# Tuning a minibinder against an archaeal M67 metallopeptidase

The starting design was an 80-residue minibinder aimed at an M67 family metallopeptidase from a Candidatus Bathyarchaeota archaeon. All structures and binding effects here are model predictions, and experiments might show something different.

Target sequence: MYESWDTDFIVKMSLDQVNLLIEEARRKFPIEICGGLFGIINGKEVLVKKISFLRNVLASRELFEVDPEEFLAEFIKSEREGLQHIGFFHSHPGTTEPSKIDLKFMELWPGTIWLIISSLNRNIAAYRIVNGKLRLVYIRILHV

Starting binder: EKEELKEALKEAFKKGMRPLKRQLRRVLASDDDDGDNEDEVIEIAMRKQRLMSKFVILWRSVSNGDDSVDEFVEFLRALQ

Structure prediction before any mutation:
Amino acid sequence: MYESWDTDFIVKMSLDQVNLLIEEARRKFPIEICGGLFGIINGKEVLVKKISFLRNVLASRELFEVDPEEFLAEFIKSEREGLQHIGFFHSHPGTTEPSKIDLKFMELWPGTIWLIISSLNRNIAAYRIVNGKLRLVYIRILHV
Amino acid sequence: EKEELKEALKEAFKKGMRPLKRQLRRVLASDDDDGDNEDEVIEIAMRKQRLMSKFVILWRSVSNGDDSVDEFVEFLRALQ
Repeated sequence: MYESWDTDFIVKMSLDQVNLLIEEARRKFPIEICGGLFGIINGKEVLVKKISFLRNVLASRELFEVDPEEFLAEFIKSEREGLQHIGFFHSHPGTTEPSKIDLKFMELWPGTIWLIISSLNRNIAAYRIVNGKLRLVYIRILHV
Repeated sequence: EKEELKEALKEAFKKGMRPLKRQLRRVLASDDDDGDNEDEVIEIAMRKQRLMSKFVILWRSVSNGDDSVDEFVEFLRALQ
């Protein structure tokens, strides 16, 4: 499986949001952070409005799993606020590429956005699975 | 039972959740998180994620006015 770009699909984030994710990933290193992304989905453009850090129930095993009860509570709260679930994020020590295990989880959420943050490299990348294929998603940084 | 569940689902969409939390909490809590084998731990996590993803999809469908209430009810019944 090779990565290809979804050339028309865009995730919009503020610089403050990107910095928040990177700084929290570095602060918690070597423990992987994770959580949910919520906001406005308008066709192929996604605006991240809320970043929710959620408990990683597998942190002691060098894996990640978003706490299901926390996620569902946050999902329903966000829906009442008029925000849609955009996807998830988690951090890696070095690479922003999904692991084999990450890909298995991503396949269970087709079309959702997955952000992977590198704690050590201060990098961030976005992905989604469309029709069983992994696609890189462009992140546009908003400066307002 | 089916009628009661439909009513609970409608109430949850209006008032955000208590009856549905009981059903979903049972299923999400029924798996033992203390498996020793990495493959078992991953399989349990994937099962939970599959249920969460299906819940999100069905919730959105019903919230958008799609005719999915029966499907959501069947999903919740299959968890029992």

The binder met the target with two helices. On the first, M17, R25 and L28 touched the target's I76, E69 and P68, respectively. The second ran along a largely hydrophobic surface, with A45 and M46 near the target's F105, and M52, F55, V56 and W59 spread over its F71, L72, F75 and W109. Three polar side chains on that helix made hydrogen bonds: Q49 to the target's W109, S53 to the backbone of its L108, and R60 to the backbone of its H85. This design was the first lead.

Candidate 1. With R25Y in place, predicted binding was about the same as for the current lead. The first-helix arginine had formed a salt bridge with the target's E69. Tyrosine instead hydrogen-bonded to that residue's backbone and packed against both E69 and L72, while the binder's D34 picked up a salt bridge to the target's R61. The gains and the loss may have balanced, and the mutation was not kept.

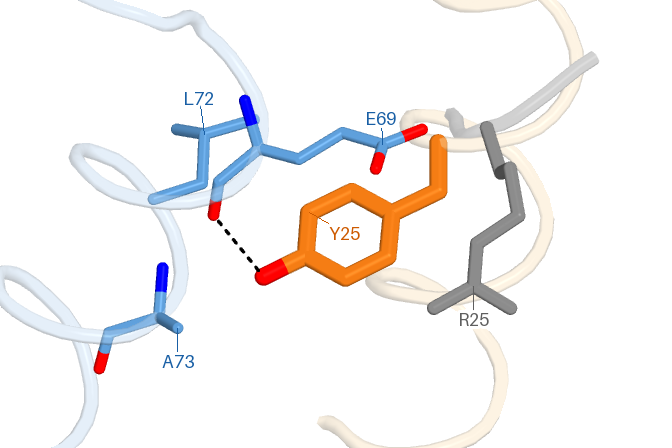
R25Y beside the target's E69, L72 and A73, with the old side chain in gray, the new one in orange and target residues in blue. Only one of the repeated predictions is pictured each time, with dashes for its possible hydrogen bonds; the text follows the consensus of the predictions, so the two can differ.

Candidate 2. Adding L24M to the binder was predicted to make no real difference to binding. Leucine, on the first helix, had only grazed the target's L72, and the longer, more flexible methionine settled against it. That extra contact was apparently too modest to matter, so the lead stood.

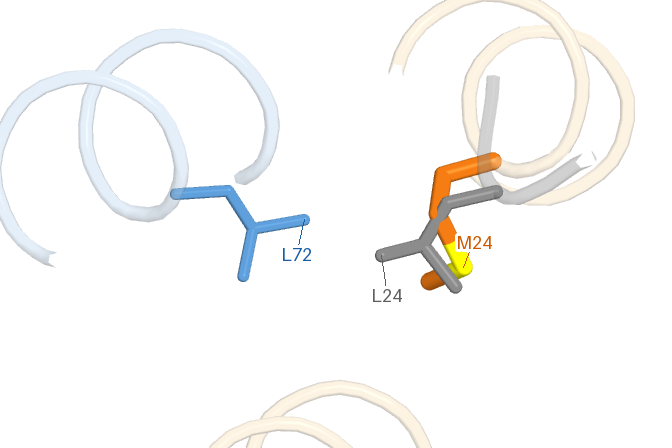
L24M next to the target's L72.

Candidate 3. Carrying F55L, the binder formed a far weaker predicted interaction than the current lead did. The phenylalanine had rested on L72 and F75, neighbors on one face of a target helix. With leucine, no reliable binding pose emerged, so there were no new contacts to inspect. A broad aromatic ring probably covered this patch in a way the smaller side chain could not, and F55 stayed.

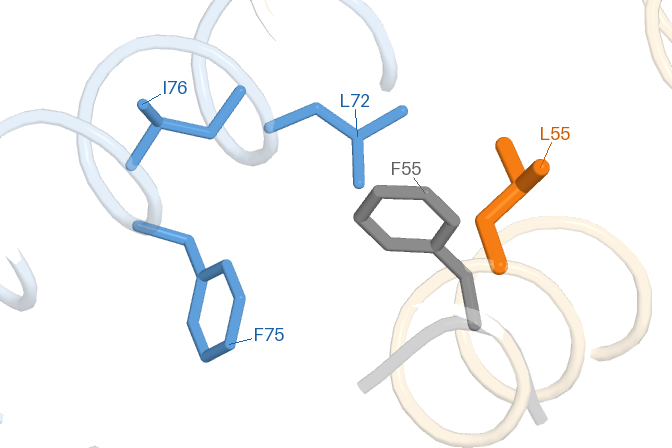
F55L with the target's L72, F75 and I76.

Candidate 4. Swapped into the current lead, Q49M+M52E severely impaired predicted binding. Q49 had lain against the target's F105 and hydrogen-bonded to W109, while M52 had nestled among the target's P68, F71 and W109. This variant could not be docked with confidence either. Losing a hydrogen bond and putting a charge among nonpolar rings were both plausible causes, but the pair could not be separated. Both were dropped.

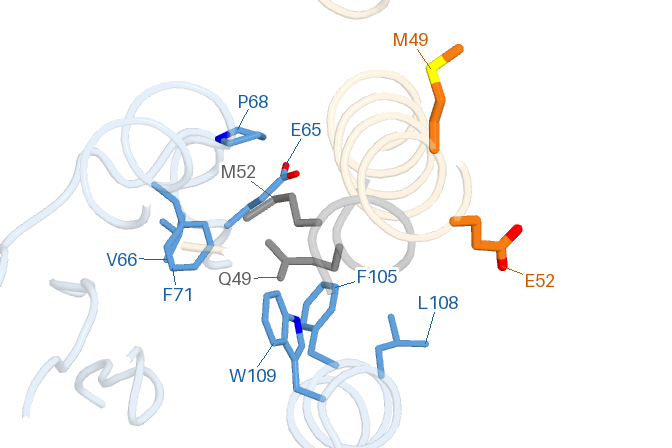
Q49M+M52E laid onto the earlier design's pose, near the target's P68, F71, F105 and W109.

Candidate 5. With E38L in place, modelled binding matched that of the current lead. This glutamate, early in the second helix, had just brushed the target's L63 and I101, and leucine only brushed L63. A greasy side chain seemed to offer little this far out on the rim, and it was not adopted.

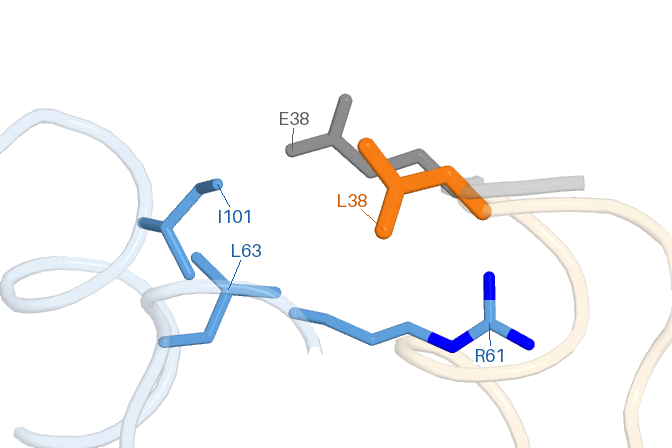
E38L near the target's R61, L63 and I101.

Candidate 6. Adding W59F left the expected binding essentially unchanged. Phenylalanine leaned on the target's F75 and E79 just as tryptophan had, although the binder's V41 lost touch with the target's R61. A single aromatic ring appeared sufficient at this end of the second helix, but the lead kept its tryptophan.

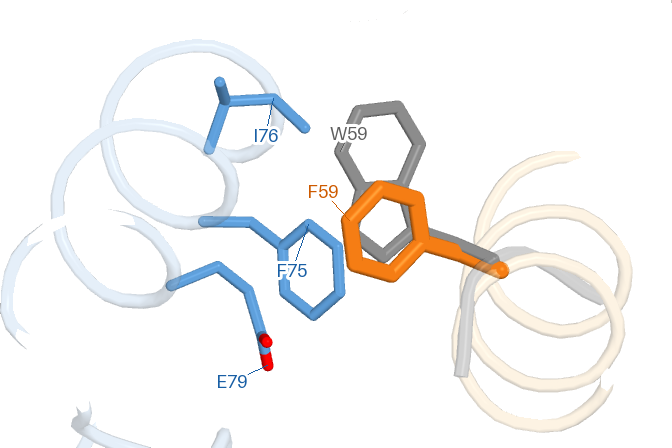
W59F alongside the target's F75, I76 and E79.

Candidate 7. Carrying E38A+R60W, the binder had a weaker predicted interaction than the current lead. Alanine made no lasting contact with the target, and tryptophan traded the arginine's hydrogen bond to the backbone of target H85 for packing against Q84. The binder's V41 again left the target's R61. Since E38 had hardly been engaged, the lost hydrogen bond was the likelier cause, though neither mutation was tested alone. Neither was kept.

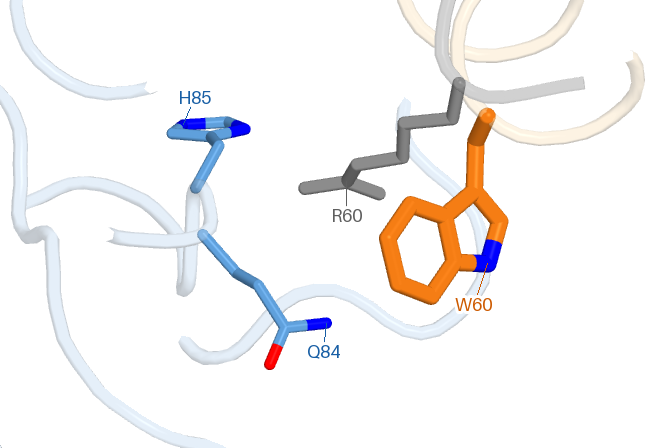
R60W by the target's Q84 and H85.

Candidate 8. Introduced into the current lead, R25L+D34I did not appreciably alter predicted binding. Leucine gave up the salt bridge to the target's E69 but packed against E69 and L72. In the binder's loop, isoleucine lost the aspartate's faint contact with the target's R61. Together with R25Y, this suggested that packing could stand in for the salt bridge at position 25. The lead was unchanged.

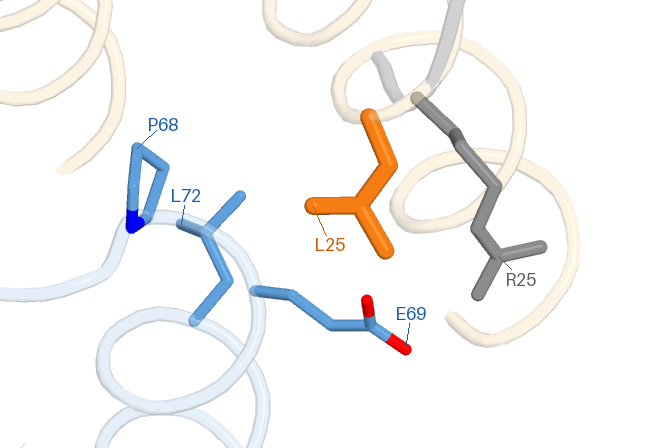
R25L with the target's P68, E69 and L72.

Candidate 9. With A45L in place, predicted binding was far stronger than for the current lead. Alanine, on the second helix, had touched the target's E65 and F105. Leucine kept both and also reached the target's loop residue L58, apparently filling space that a methyl group had left open. The whole binder shifted as well: its K10 met the target's I76 and came close to the like-charged R80, its F13 landed on the target's P68, and its V41 left the target's L58 and R61. The gain may have reflected this new seating as much as the local fit. A45L became the current lead.

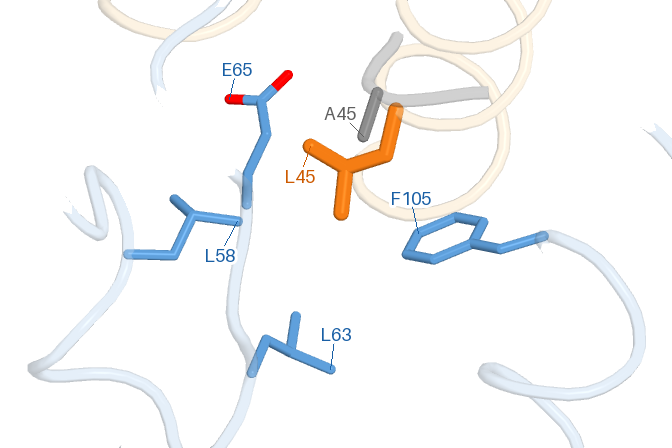
A45L among the target's L58, L63, E65 and F105.

Candidate 10. Adding M17I+M46V was predicted to tighten binding further. In the shifted pose, the binder's M17 sat on the target's P68, and isoleucine held that contact. M46 had spread over the target's K104, F105 and L108, whereas the shorter valine only skimmed the last two. The binder's R50 also came to rest on L108. These contacts did not clearly explain the improvement. Both mutations were carried into the new lead.

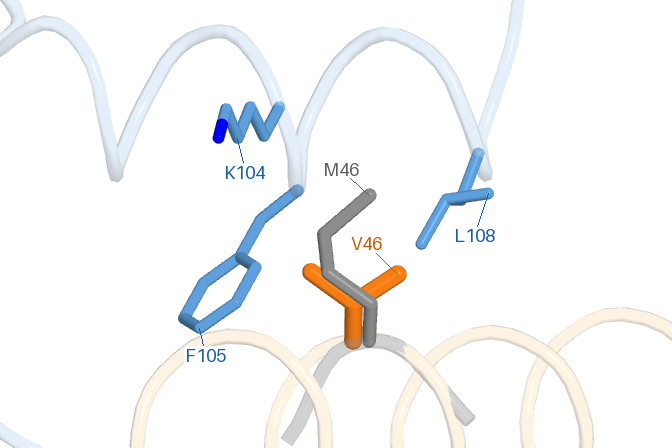
M46V facing the target's K104, F105 and L108.

Candidate 11. Carrying the reversion V46M, the binder matched the current lead in predicted binding. Methionine restored the packing on the target's K104, F105 and L108, to no evident benefit. Because position 46 accepted either residue, the previous gain probably came mainly from M17I, perhaps because the more rigid isoleucine sat better on the target's P68. V46 remained.

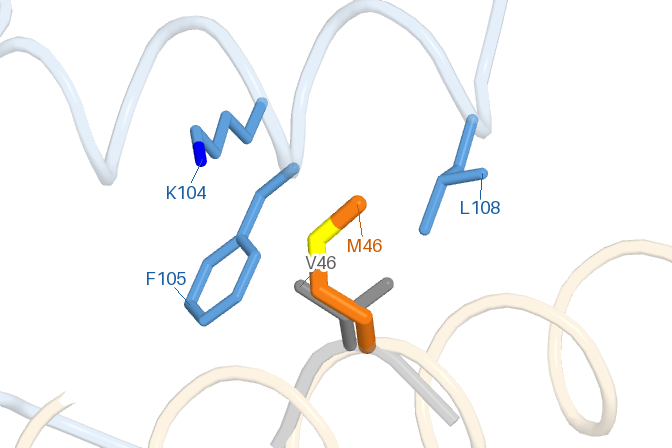
V46M with the target's K104, F105 and L108.

Candidate 12. Swapped into the current lead, Q49W impaired modelled binding. Glutamine had touched the target's F105 and hydrogen-bonded to W109. Tryptophan reached much further, into the target's F64, V66, F88, F105, W109 and W114, and the hydrogen bond to W109 now came from the binder's backbone. Richer contacts did not mean a better result, possibly because the bulky ring crowded the pocket or replaced a well-placed amide. It was discarded.

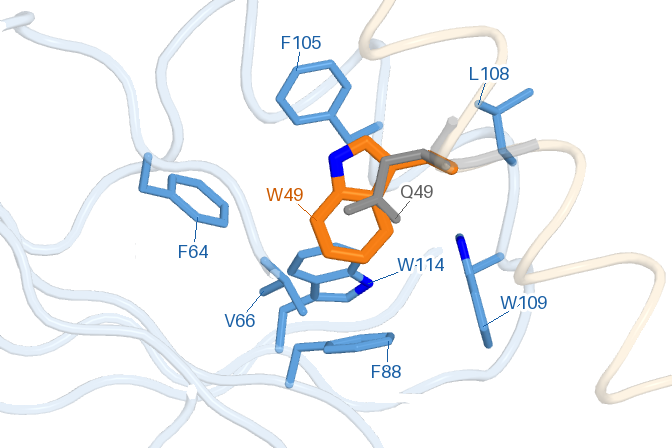
Q49W amid the target's F64, V66, F88, F105, W109 and W114.

Candidate 13. With F13Y+Q49N in place, predicted binding stayed level with the current lead. Tyrosine kept the phenylalanine's packing on the target's P68 and L72, and added a hydrogen bond to the P68 backbone. Asparagine retained the bond to the target's W109, formed another to E65, and lay against F105 and L108. Elsewhere, the binder's N37 gained a hydrogen bond to the target's R61, while its M52 slipped off the target's P68 and F88. With no net gain, the pair was set aside.

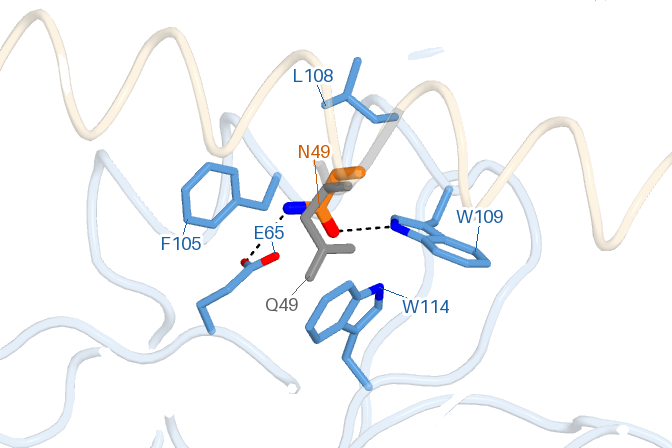
Q49N near the target's E65, F105, L108 and W109.

Candidate 14. Adding Q49N alone was predicted to weaken binding. Asparagine still hydrogen-bonded to the target's W109 and touched F105 and L108, but it had no bond to E65. The binder's L45 also lost the target's L58, and its R50 lost L108. An amide one carbon shorter may have pulled the helix out of its best position, which would suggest that F13Y had offset this cost in the previous candidate. The lead kept Q49.

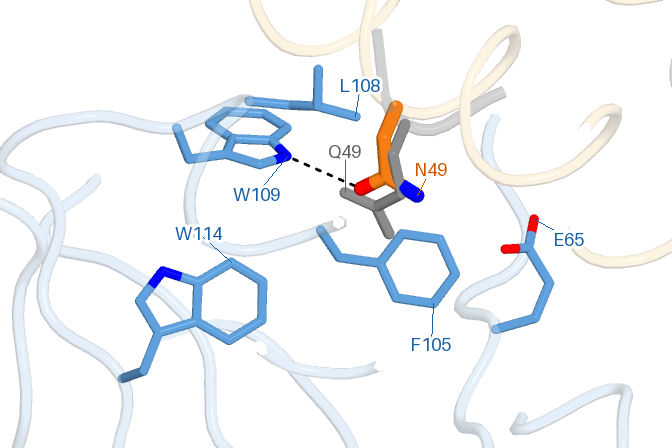
Q49N on its own, with the target's E65, F105, L108 and W109.

Candidate 15. Carrying K10Y+S53W, the binder made a weaker predicted interaction than the current lead. Tyrosine stayed on the target's I76 and removed the positive charge near its R80, which would ordinarily help. Tryptophan lay against the target's W109 and P110 but gave up the serine's hydrogen bond to the L108 backbone. The binder's R60 also lost its bond to the target's H85. Those polar losses may have outweighed the new packing, although the blame could not be assigned to either mutation. Both were left behind.

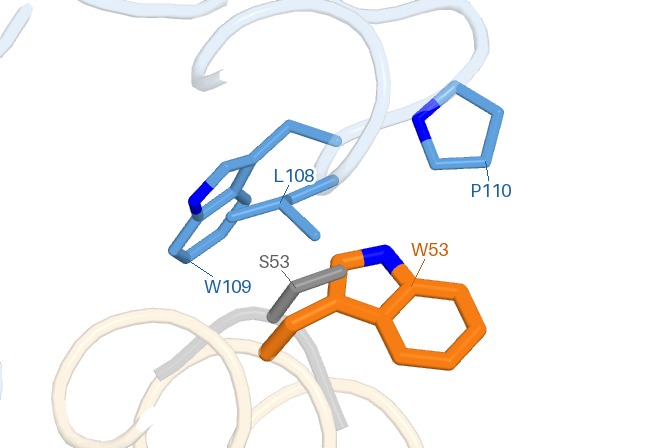
S53W beside the target's L108, W109 and P110.

Candidate 16. Placed in the current lead, S53V reduced predicted binding. Valine packed against the target's L108 and W109 but had no hydroxyl to offer the L108 backbone. Once more the binder's R60 let go of the target's H85, this time forming a salt bridge with E79. Both replacements at position 53 had thus broken the same hydrogen bonds, suggesting that the small, polar serine helped to seat this end of the helix. It was retained.

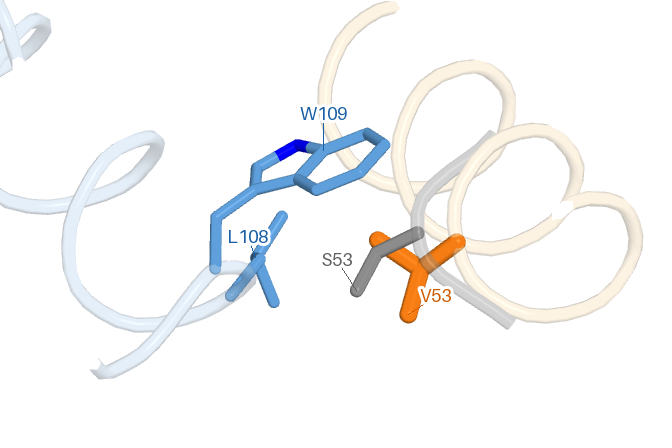
S53V against the target's L108 and W109.

Candidate 17. With M52F+W59I in place, predicted binding was far weaker than for the current lead. Phenylalanine kept the methionine's contacts with the target's P68, F71, F88 and W109 and added L72. Isoleucine touched the target's F75 and I76, as tryptophan had. However, the binder's I17 and K48 both came away from the target's P68. A rigid ring at 52 might have propped the interface open, or position 59 might have needed an aromatic side chain, and this pair could not distinguish the two. Neither mutation was kept.

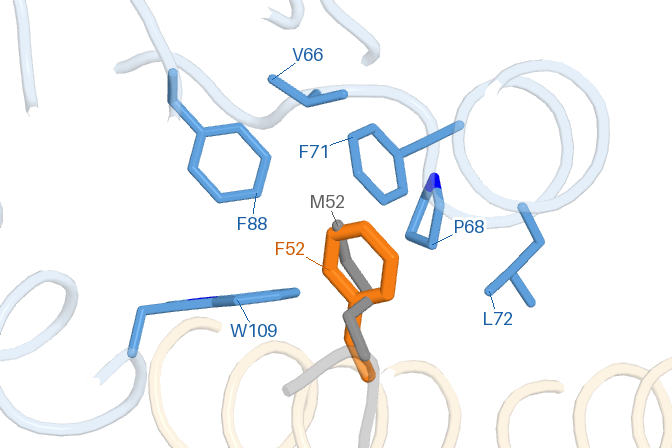
M52F surrounded by the target's P68, F71, L72, F88 and W109.

The best design overall was candidate 10, carrying M17I+A45L+M46V. Its interface was modelled with confidence, and its predicted binding was far stronger than that of the starting design.

Final binder: EKEELKEALKEAFKKGIRPLKRQLRRVLASDDDDGDNEDEVIEILVRKQRLMSKFVILWRSVSNGDDSVDEFVEFLRALQ

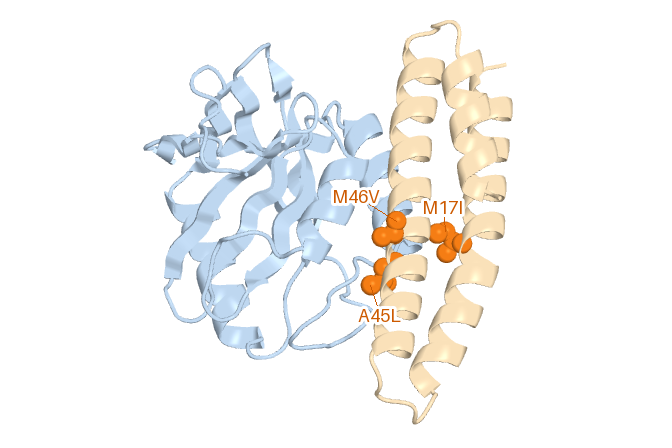
The final complex, with the target in pale blue, the binder in pale orange and side chains that differ from the start as orange spheres.

For this target, the predictions favor a helix that covers the hydrophobic surface with closely fitted side chains. That means leucine at binder position 45, reaching the target's L58 and F105, and phenylalanine at 55 over its L72 and F75. The best design also has methionine at 52 and valine at 56 against the target's F71 and W109, and an aromatic ring at 59 on its F75. On the first helix, isoleucine at 17 appears to suit the target's P68, with an aromatic residue at 13 beside it.

The predictions also favor keeping the binder's polar anchors: Q49 to the target's W109, S53 to its L108 backbone and, less certainly, R60 to its H85 backbone. Binder positions 24, 25, 34, 38 and 46 looked tolerant where tested. The changes to avoid are shrinking F55, making Q49 shorter or bulkier, replacing S53 with a hydrophobic residue and, on the evidence of paired mutations only, putting a charge or a rigid ring at 52.